The target was the flagellar protein FliS from Clostridiaceae, possibly a single domain of it. The site was a largely helical surface, with hydrophobic side chains bordered by charged ones.

Target sequence: MESGNNIKNAEYIDKIDIVQKYIEKAWKSFILCEFDSGMKYFGNIMAGLDEIITCIANINNKLKLNININYMLEILQKLEKSITIKDYVYSADLLKYEIDPILRKWKELLA

Starting minibinder, 73 residues: SLAEIRTIIKTLRIIYYEDQLQAGPIEAARLREEIEQGIGGGDVEARRRRIEEIERELVEAEALYAEKKAELQ

In silico complex, binder last:
Amino acid sequence: MESGNNIKNAEYIDKIDIVQKYIEKAWKSFILCEFDSGMKYFGNIMAGLDEIITCIANINNKLKLNININYMLEILQKLEKSITIKDYVYSADLLKYEIDPILRKWKELLA
Amino acid sequence: SLAEIRTIIKTLRIIYYEDQLQAGPIEAARLREEIEQGIGGGDVEARRRRIEEIERELVEAEALYAEKKAELQ
Repeated sequence: MESGNNIKNAEYIDKIDIVQKYIEKAWKSFILCEFDSGMKYFGNIMAGLDEIITCIANINNKLKLNININYMLEILQKLEKSITIKDYVYSADLLKYEIDPILRKWKELLA
Repeated sequence: SLAEIRTIIKTLRIIYYEDQLQAGPIEAARLREEIEQGIGGGDVEARRRRIEEIERELVEAEALYAEKKAELQ
């Protein structure tokens, strides 16, 4: 049903919007050297991404959408290394300039 | 693969919670001291809610860590 599909897609888009807001806050915090706040937002981002990936898995199974996830995997691997060594500036750049554009592309595919 | 993405997100969440495990008890103790001594000003209930949030996050971190260890075995 197109109406039911639009409601579910709107939920996924809202989840992405929330994560994008936390990315902006984390980026700002990390750039300002407010690392405790940045890590708090980082936690929110990871929780939100966990939800989004679950949604994406369900959508791909049902609708056979061509959602390219390989680039996201590559960026998340870089983020893991960066955050482990507490390179907050590089972590902020990965969030703001790599992950956020991928999420925007995913929103466009859901629209 | 999506499975690989989910695994690395779990790892990133564990890193966040490990950071909280180091800093969280110290912050919780400071907040409890401020409440007990009546210093720092501000909203006592906001401090209590923050302590509860820290404790919830530590429980989540321990659960995610245990789940990750089980996956590796």

All structures and binding effects here were computed, not measured, and may be mistaken. The starting binder laid its first helix along the site and served as the initial reference. Each design was made from the current reference, and its swaps were kept only if predicted binding improved.

With methionine in place of Ile5 and phenylalanine in place of Ile9, affinity in silico declined sharply relative to the reference. Binder Ile5 had rested against target Ile53, Ile69, Met72 and Leu73, and binder Ile9 against target Leu49, Asp50, Ile53 and Leu76. No reliable pose emerged. The ring may have crowded this patch, but neither swap was tested alone.

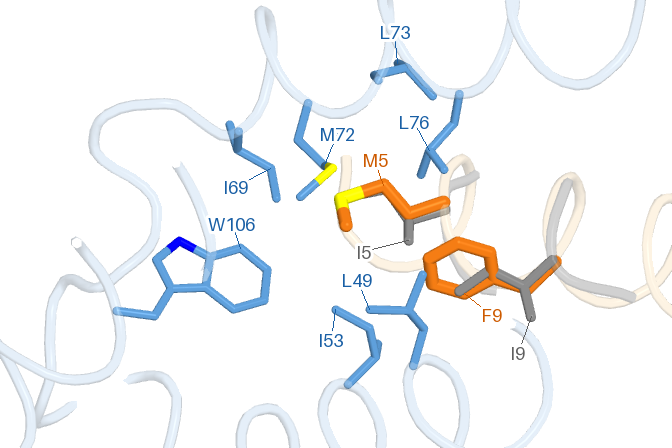
Methionine in place of Ile5 and phenylalanine in place of Ile9 near target Ile53, Leu73 and Leu76, with old side chains gray, new ones orange and target residues blue. Each close-up shows one of several predicted models, with close polar atoms joined by dashes; a bond that most other predictions lack is treated as absent in the text.

Lysine in place of Leu2 left the reference the better predicted binder. Near the start of the helix, leucine had touched target Ala57 and Ile69, whereas lysine reached only Ala57. Binder Arg6 also lost its contact with target Ile53, although binder Leu12 picked up target Leu76.

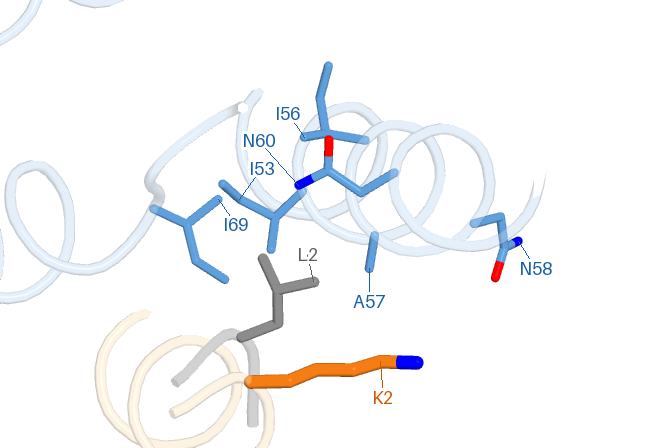
Lysine in place of Leu2, near target Ala57 and Ile69.

The design with aspartate in place of Ile5 and lysine in place of Ile9 probably bound far worse, according to the prediction. It could not be placed with confidence. Both isoleucines had covered the hydrophobic surface around target Ile53, where burying charged groups would presumably be costly.

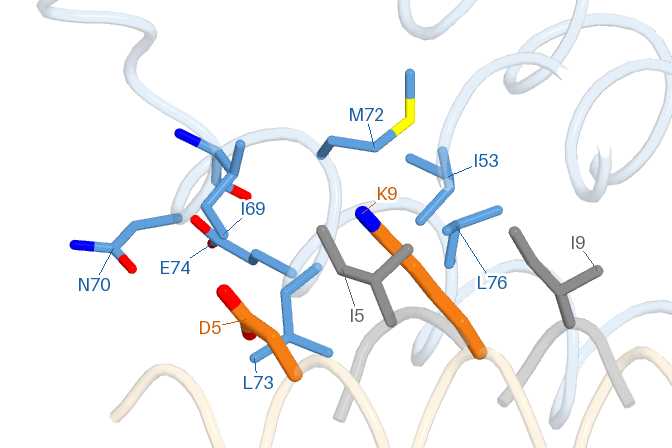
Aspartate in place of Ile5 and lysine in place of Ile9, overlaid on the reference pose near target Ile53, Leu73 and Leu76.

For glutamate in place of Leu2, binding was expected to be on par with the reference's. Like lysine, glutamate kept target Ala57 and gave up Ile69, so that loss alone could not explain the lysine result. The contacts left the difference between the charges unresolved, and leucine stayed.

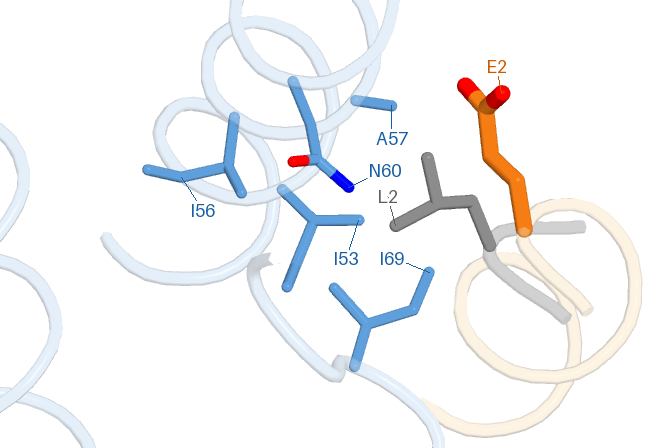
Glutamate in place of Leu2, near target Ala57 and Ile69.

Tyrosine in place of Arg13, with asparagine in place of Asp19, was predicted to leave the binder far less able to bind. Binder Arg13 had lain against target Met46 and Ala47 and paired with Asp50, while binder Asp19 had touched target Met39 and paired with Lys86. Neutral replacements could form neither salt bridge, which may explain why no dependable pose was found.

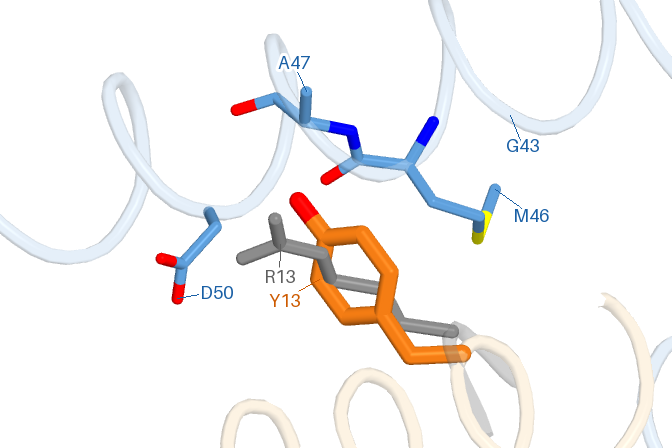
Tyrosine in place of Arg13, near target Met46, Ala47 and Asp50.

With histidine in place of Ile5 and methionine in place of Arg13, the modelled target was engaged about as well as by the reference. Histidine lost target Met72 but hydrogen-bonded to the backbone of Ile69 and Leu73. Methionine kept only target Met46, while binder Arg6 took over the salt bridge to target Asp50. The new polar contacts may have offset the losses, but neither swap was kept.

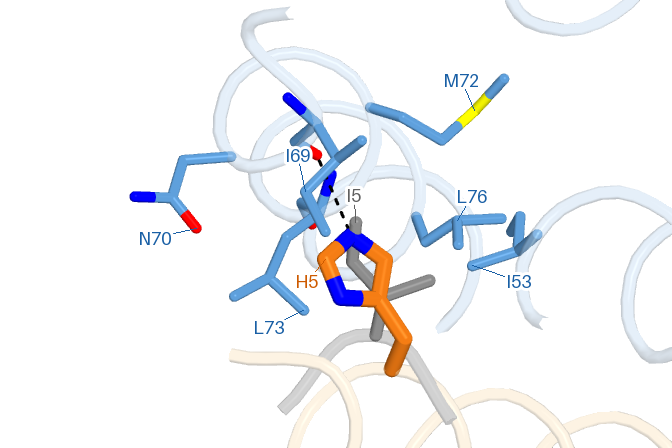
Histidine in place of Ile5, near target Ile53, Ile69 and Leu73.

Computed affinity fell steeply with phenylalanine in place of Glu4 and tyrosine in place of Leu12. Binder Glu4 had leaned on target Leu73, and binder Leu12 had sat among target Phe42, Met46, Leu79 and Glu80. The new pose was uncertain. A bulky, polar-tipped ring plausibly suited leucine's pocket poorly, though its effect was not isolated.

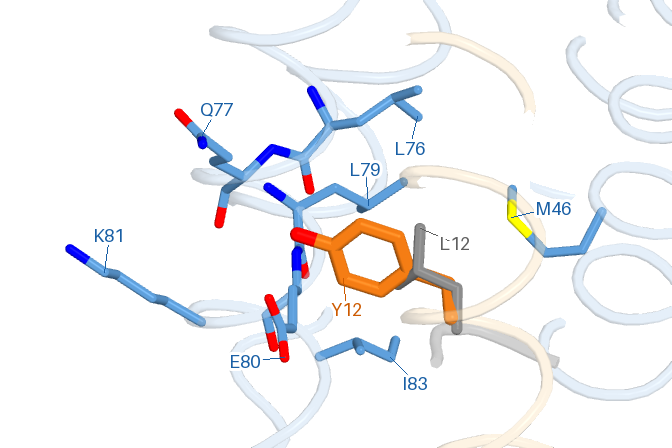
Tyrosine in place of Leu12, overlaid on the reference pose near target Met46, Leu79 and Glu80.

Tyrosines in place of both Ile5 and Leu12 left the reference much the better binder in the prediction. No trustworthy pose remained. Rings had replaced the aliphatic side chains facing target Ile53 and Phe42, suggesting crowding. Both designs with tyrosine at binder position 12 had fared badly, but each carried a second swap.

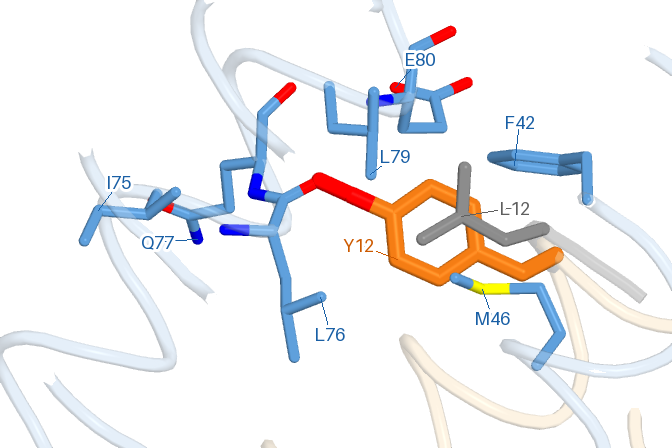
Tyrosine in place of Leu12, near target Phe42, Met46 and Leu79.

The design with alanine in place of Ile9 was predicted to bind far worse. Its placement on the target was unresolved. A methyl group could hardly fill the space isoleucine had occupied among target Leu49, Ile53 and Leu76, and this lone swap pointed to binder position 9 as a hydrophobic anchor.

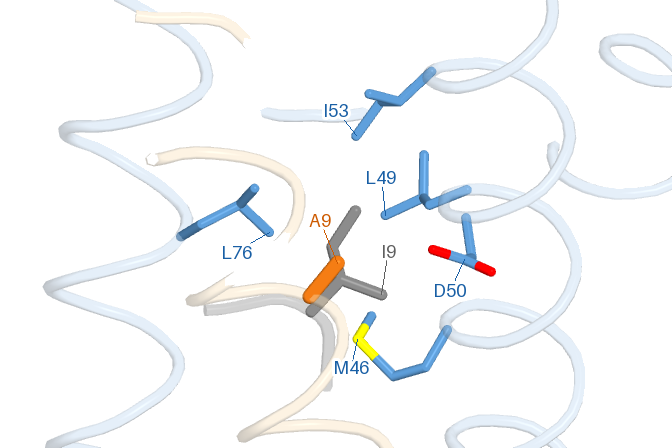
Alanine in place of Ile9, near target Leu49, Ile53 and Leu76.

For alanine in place of Ser1 and leucine in place of Asp19, expected binding was weaker than the reference's. The binder's terminal serine had only grazed target Ile69, Asn70 and Leu73, while its aspartate had formed a salt bridge with target Lys86. Losing that pairing was a possible cause, but the design gave no firm pose to inspect.

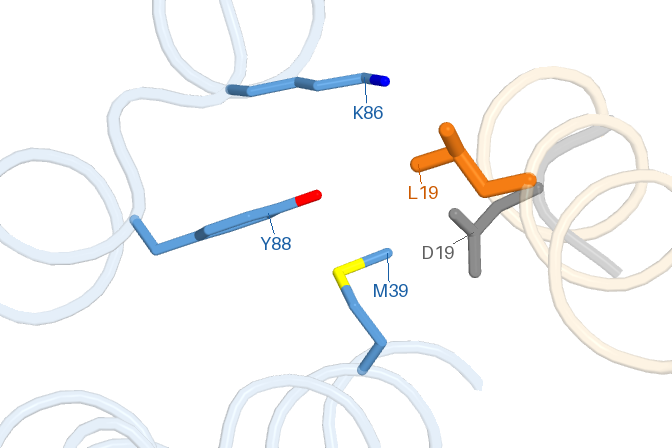
Leucine in place of Asp19, near target Met39, Lys86 and Tyr88.

Valine in place of Glu4, with tryptophan in place of Arg13, was computed to leave the binder far less able to bind. The former contacts with target Leu73, Met46, Ala47 and Asp50 gave way to an uncertain pose. Valine's modest helix propensity, tryptophan's bulk or the missing salt bridge could each have contributed.

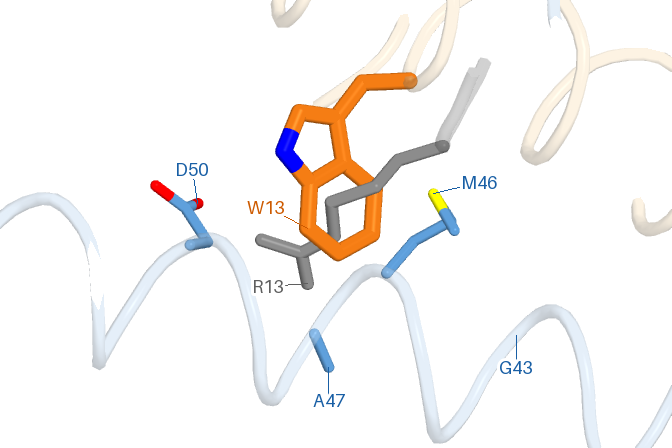
Tryptophan in place of Arg13, overlaid on the reference pose near target Met46, Ala47 and Asp50.

With valine in place of Ile5 and alanine in place of Tyr16, the target was engaged far better in silico, and this design became the reference. Valine kept target Ile53 and Leu73 but lost Ile69 and Met72. Alanine merely brushed target Met39, Phe42 and Gly43, where tyrosine had packed. Meanwhile, binder Ile9 traded target Ile53 for Met46, and binder Leu12 gained target Ile83. Smaller side chains may have let the helix settle more comfortably, although neither swap could be credited alone.

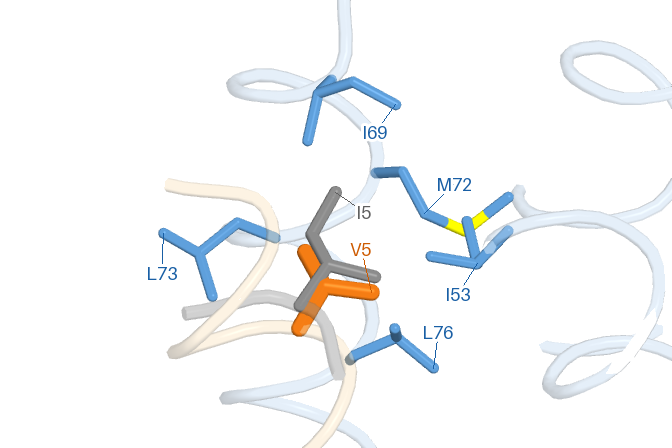
Valine in place of Ile5, near target Ile53, Ile69 and Leu73.

Phenylalanine in place of Leu2 and proline in place of Asp19 left the new reference the better predicted binder by a wide margin. The ring added target Ile56 and Asn60 to leucine's contacts, but proline lost target Met39. A salt bridge from Glu57, on the binder's second helix, to target Lys40 also disappeared. Proline lacks a backbone amide hydrogen and may have distorted the first helix.

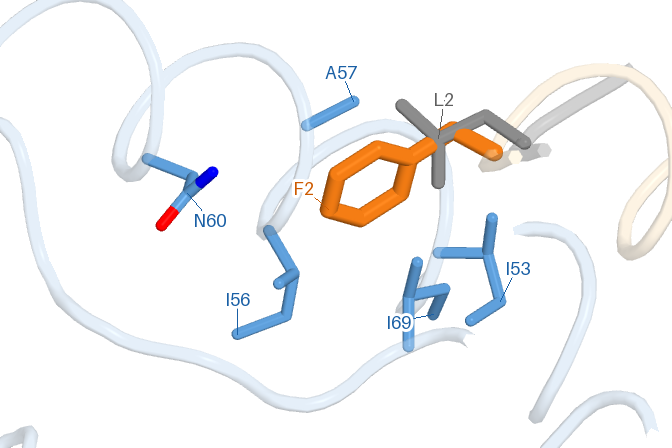
Phenylalanine in place of Leu2, near target Ile56, Ala57, Asn60 and Ile69.

The design with lysine in place of Glu4 and phenylalanine in place of Arg13 probably bound worse, as modelled. Lysine still touched target Leu73, and phenylalanine retained target Met46 and Ala47 without the bridge to Asp50. Binder Lys68 paired with that aspartate instead, but binder Glu71 brought a like charge near it. Binder Ile15 and Asp19 also parted from target Ile83 and Met39, respectively, perhaps adding to the cost.

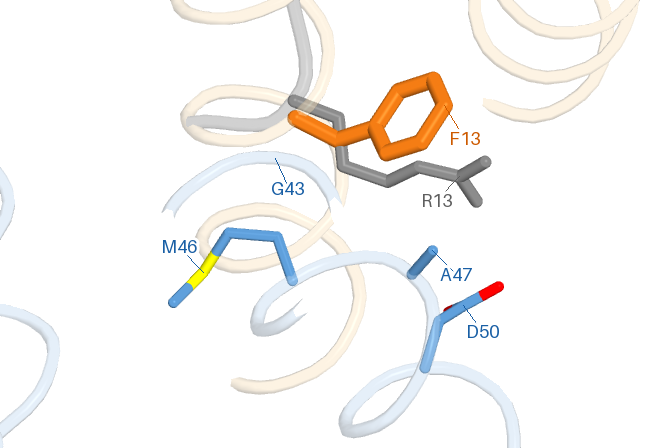
Phenylalanine in place of Arg13, near target Met46, Ala47 and Asp50.

For methionine in place of Ile8 and lysine in place of Tyr65, binding was expected to be stronger than the reference's, and both swaps were carried forward. Methionine kept target Leu76 and Gln77 and also reached Glu80, as suited a longer, flexible side chain. Binder Lys10 gained a salt bridge to target Asp50. Position 65, on the binder's second helix, made no lasting target contact before or after, though an indirect contribution remained possible.

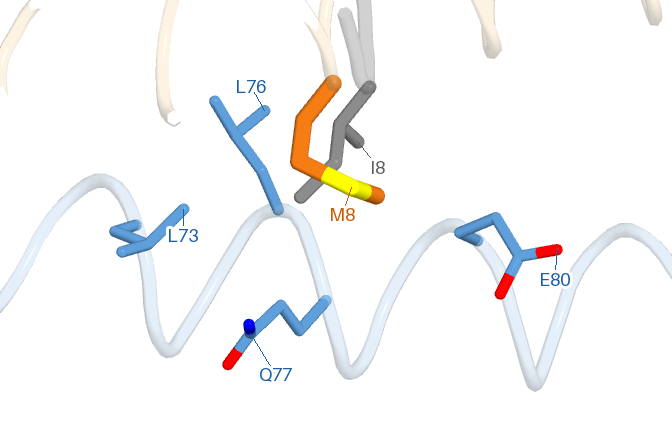
Methionine in place of Ile8, near target Leu76, Gln77 and Glu80.

Glycine in place of Arg6, with tyrosine in place of Arg13, was predicted to leave the binder about as able to bind, so the reference stood. Glycine largely lost target Ile53, and tyrosine kept target Met46 and Ala47 but not Asp50. Binder Lys10 and Lys68 both engaged that aspartate, which may have made the arginine dispensable here.

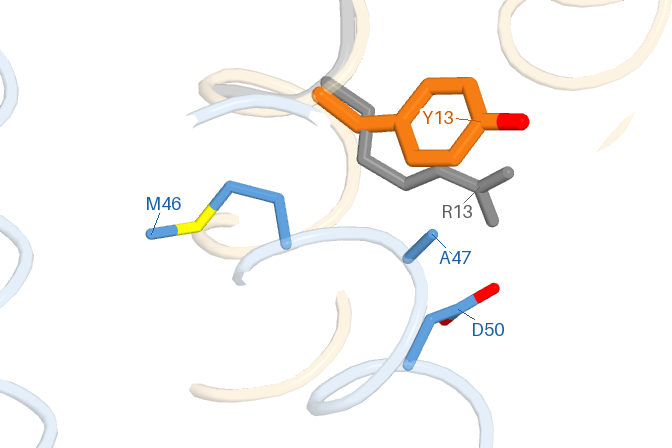
Tyrosine in place of Arg13, near target Met46, Ala47 and Asp50.

With valine in place of Lys68, computed affinity improved, making this design the reference. The lysine, on the binder's second helix, had only skimmed target Asp50, and valine had no persistent target contact. Elsewhere, binder Ser1 gained a backbone hydrogen bond to target Asn70, and binder Ile9 and Lys10 added packing against target Met46 and Asp50, respectively. Other contacts lapsed, so the benefit seemed indirect and was not fully explained.

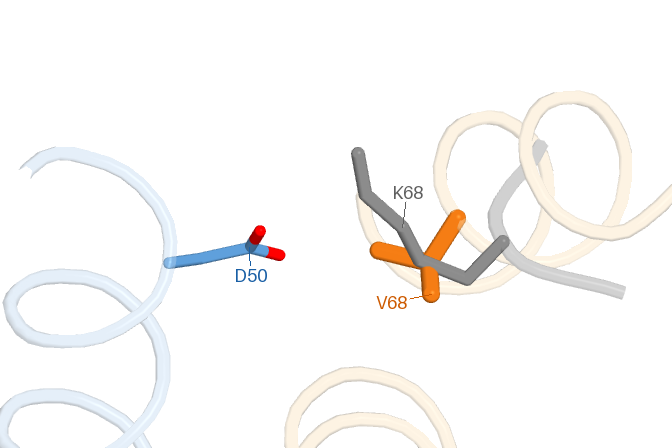
Valine in place of Lys68, near target Asp50.

With leucine in place of Arg6, predicted engagement of the target roughly matched the reference's. Leucine settled against target Ile53, which arginine had scarcely reached, but binder Val5 and Ile9 both lost that residue, and the hydrogen bond from binder Ser1 disappeared. Gains and losses apparently cancelled, and the swap was not kept.

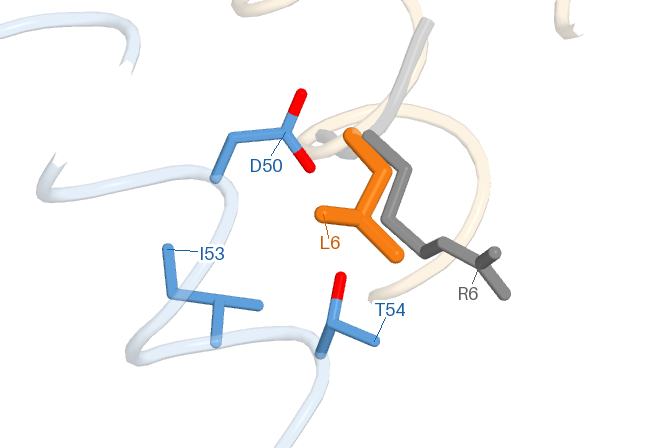
Leucine in place of Arg6, near target Asp50, Ile53 and Thr54.

The best design overall carried valine in place of Ile5, methionine in place of Ile8, alanine in place of Tyr16, lysine in place of Tyr65 and valine in place of Lys68. Its predicted binding was far better than the starting design's, and its interface was modelled with confidence.

Final sequence: SLAEVRTMIKTLRIIAYEDQLQAGPIEAARLREEIEQGIGGGDVEARRRRIEEIERELVEAEALKAEVKAELQ

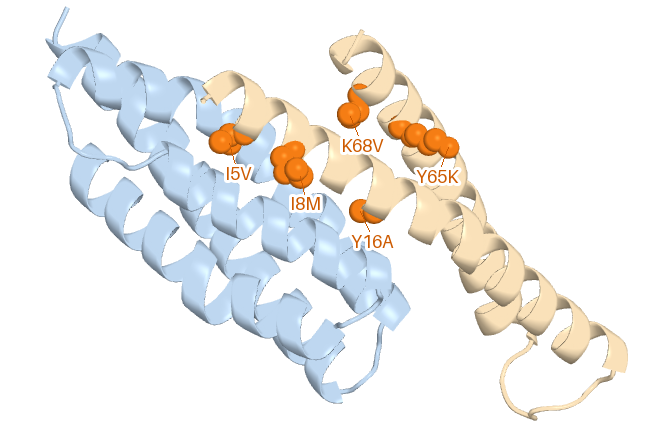
The whole final complex, with the target pale blue, the binder pale orange and side chains that differ from the start as orange spheres.

Taken together, the predictions favored a helix presenting moderately sized aliphatic side chains. Binder Ile9 was the clearest anchor, facing target Met46, Leu49, Ile53 and Leu76, with binder Leu12 beside it against target Phe42, Met46 and Leu76. Around this core, the favored binder paired a compact valine at position 5 with a small alanine at 16, and set a flexible methionine at 8 against target Leu76, Gln77 and Glu80. That methionine arrived with lysine at 65, while valine at 68 helped without a steady target contact.

At the edges, the favored design met target Asp50 with the positive charges of binder Lys10 and Arg13, and target Lys40 with binder Glu57. Replacing Arg13 was tolerated only where another basic residue met target Asp50, and even then not always. Binder position 6 was permissive, and position 2 accepted glutamate but fared worse with lysine. The predictions argued against shrinking binder Ile9 to alanine and, on the weaker evidence of paired swaps, against charges or large aromatic rings at 5 and 9, tyrosine at 12, tryptophan at 13, and replacing Asp19.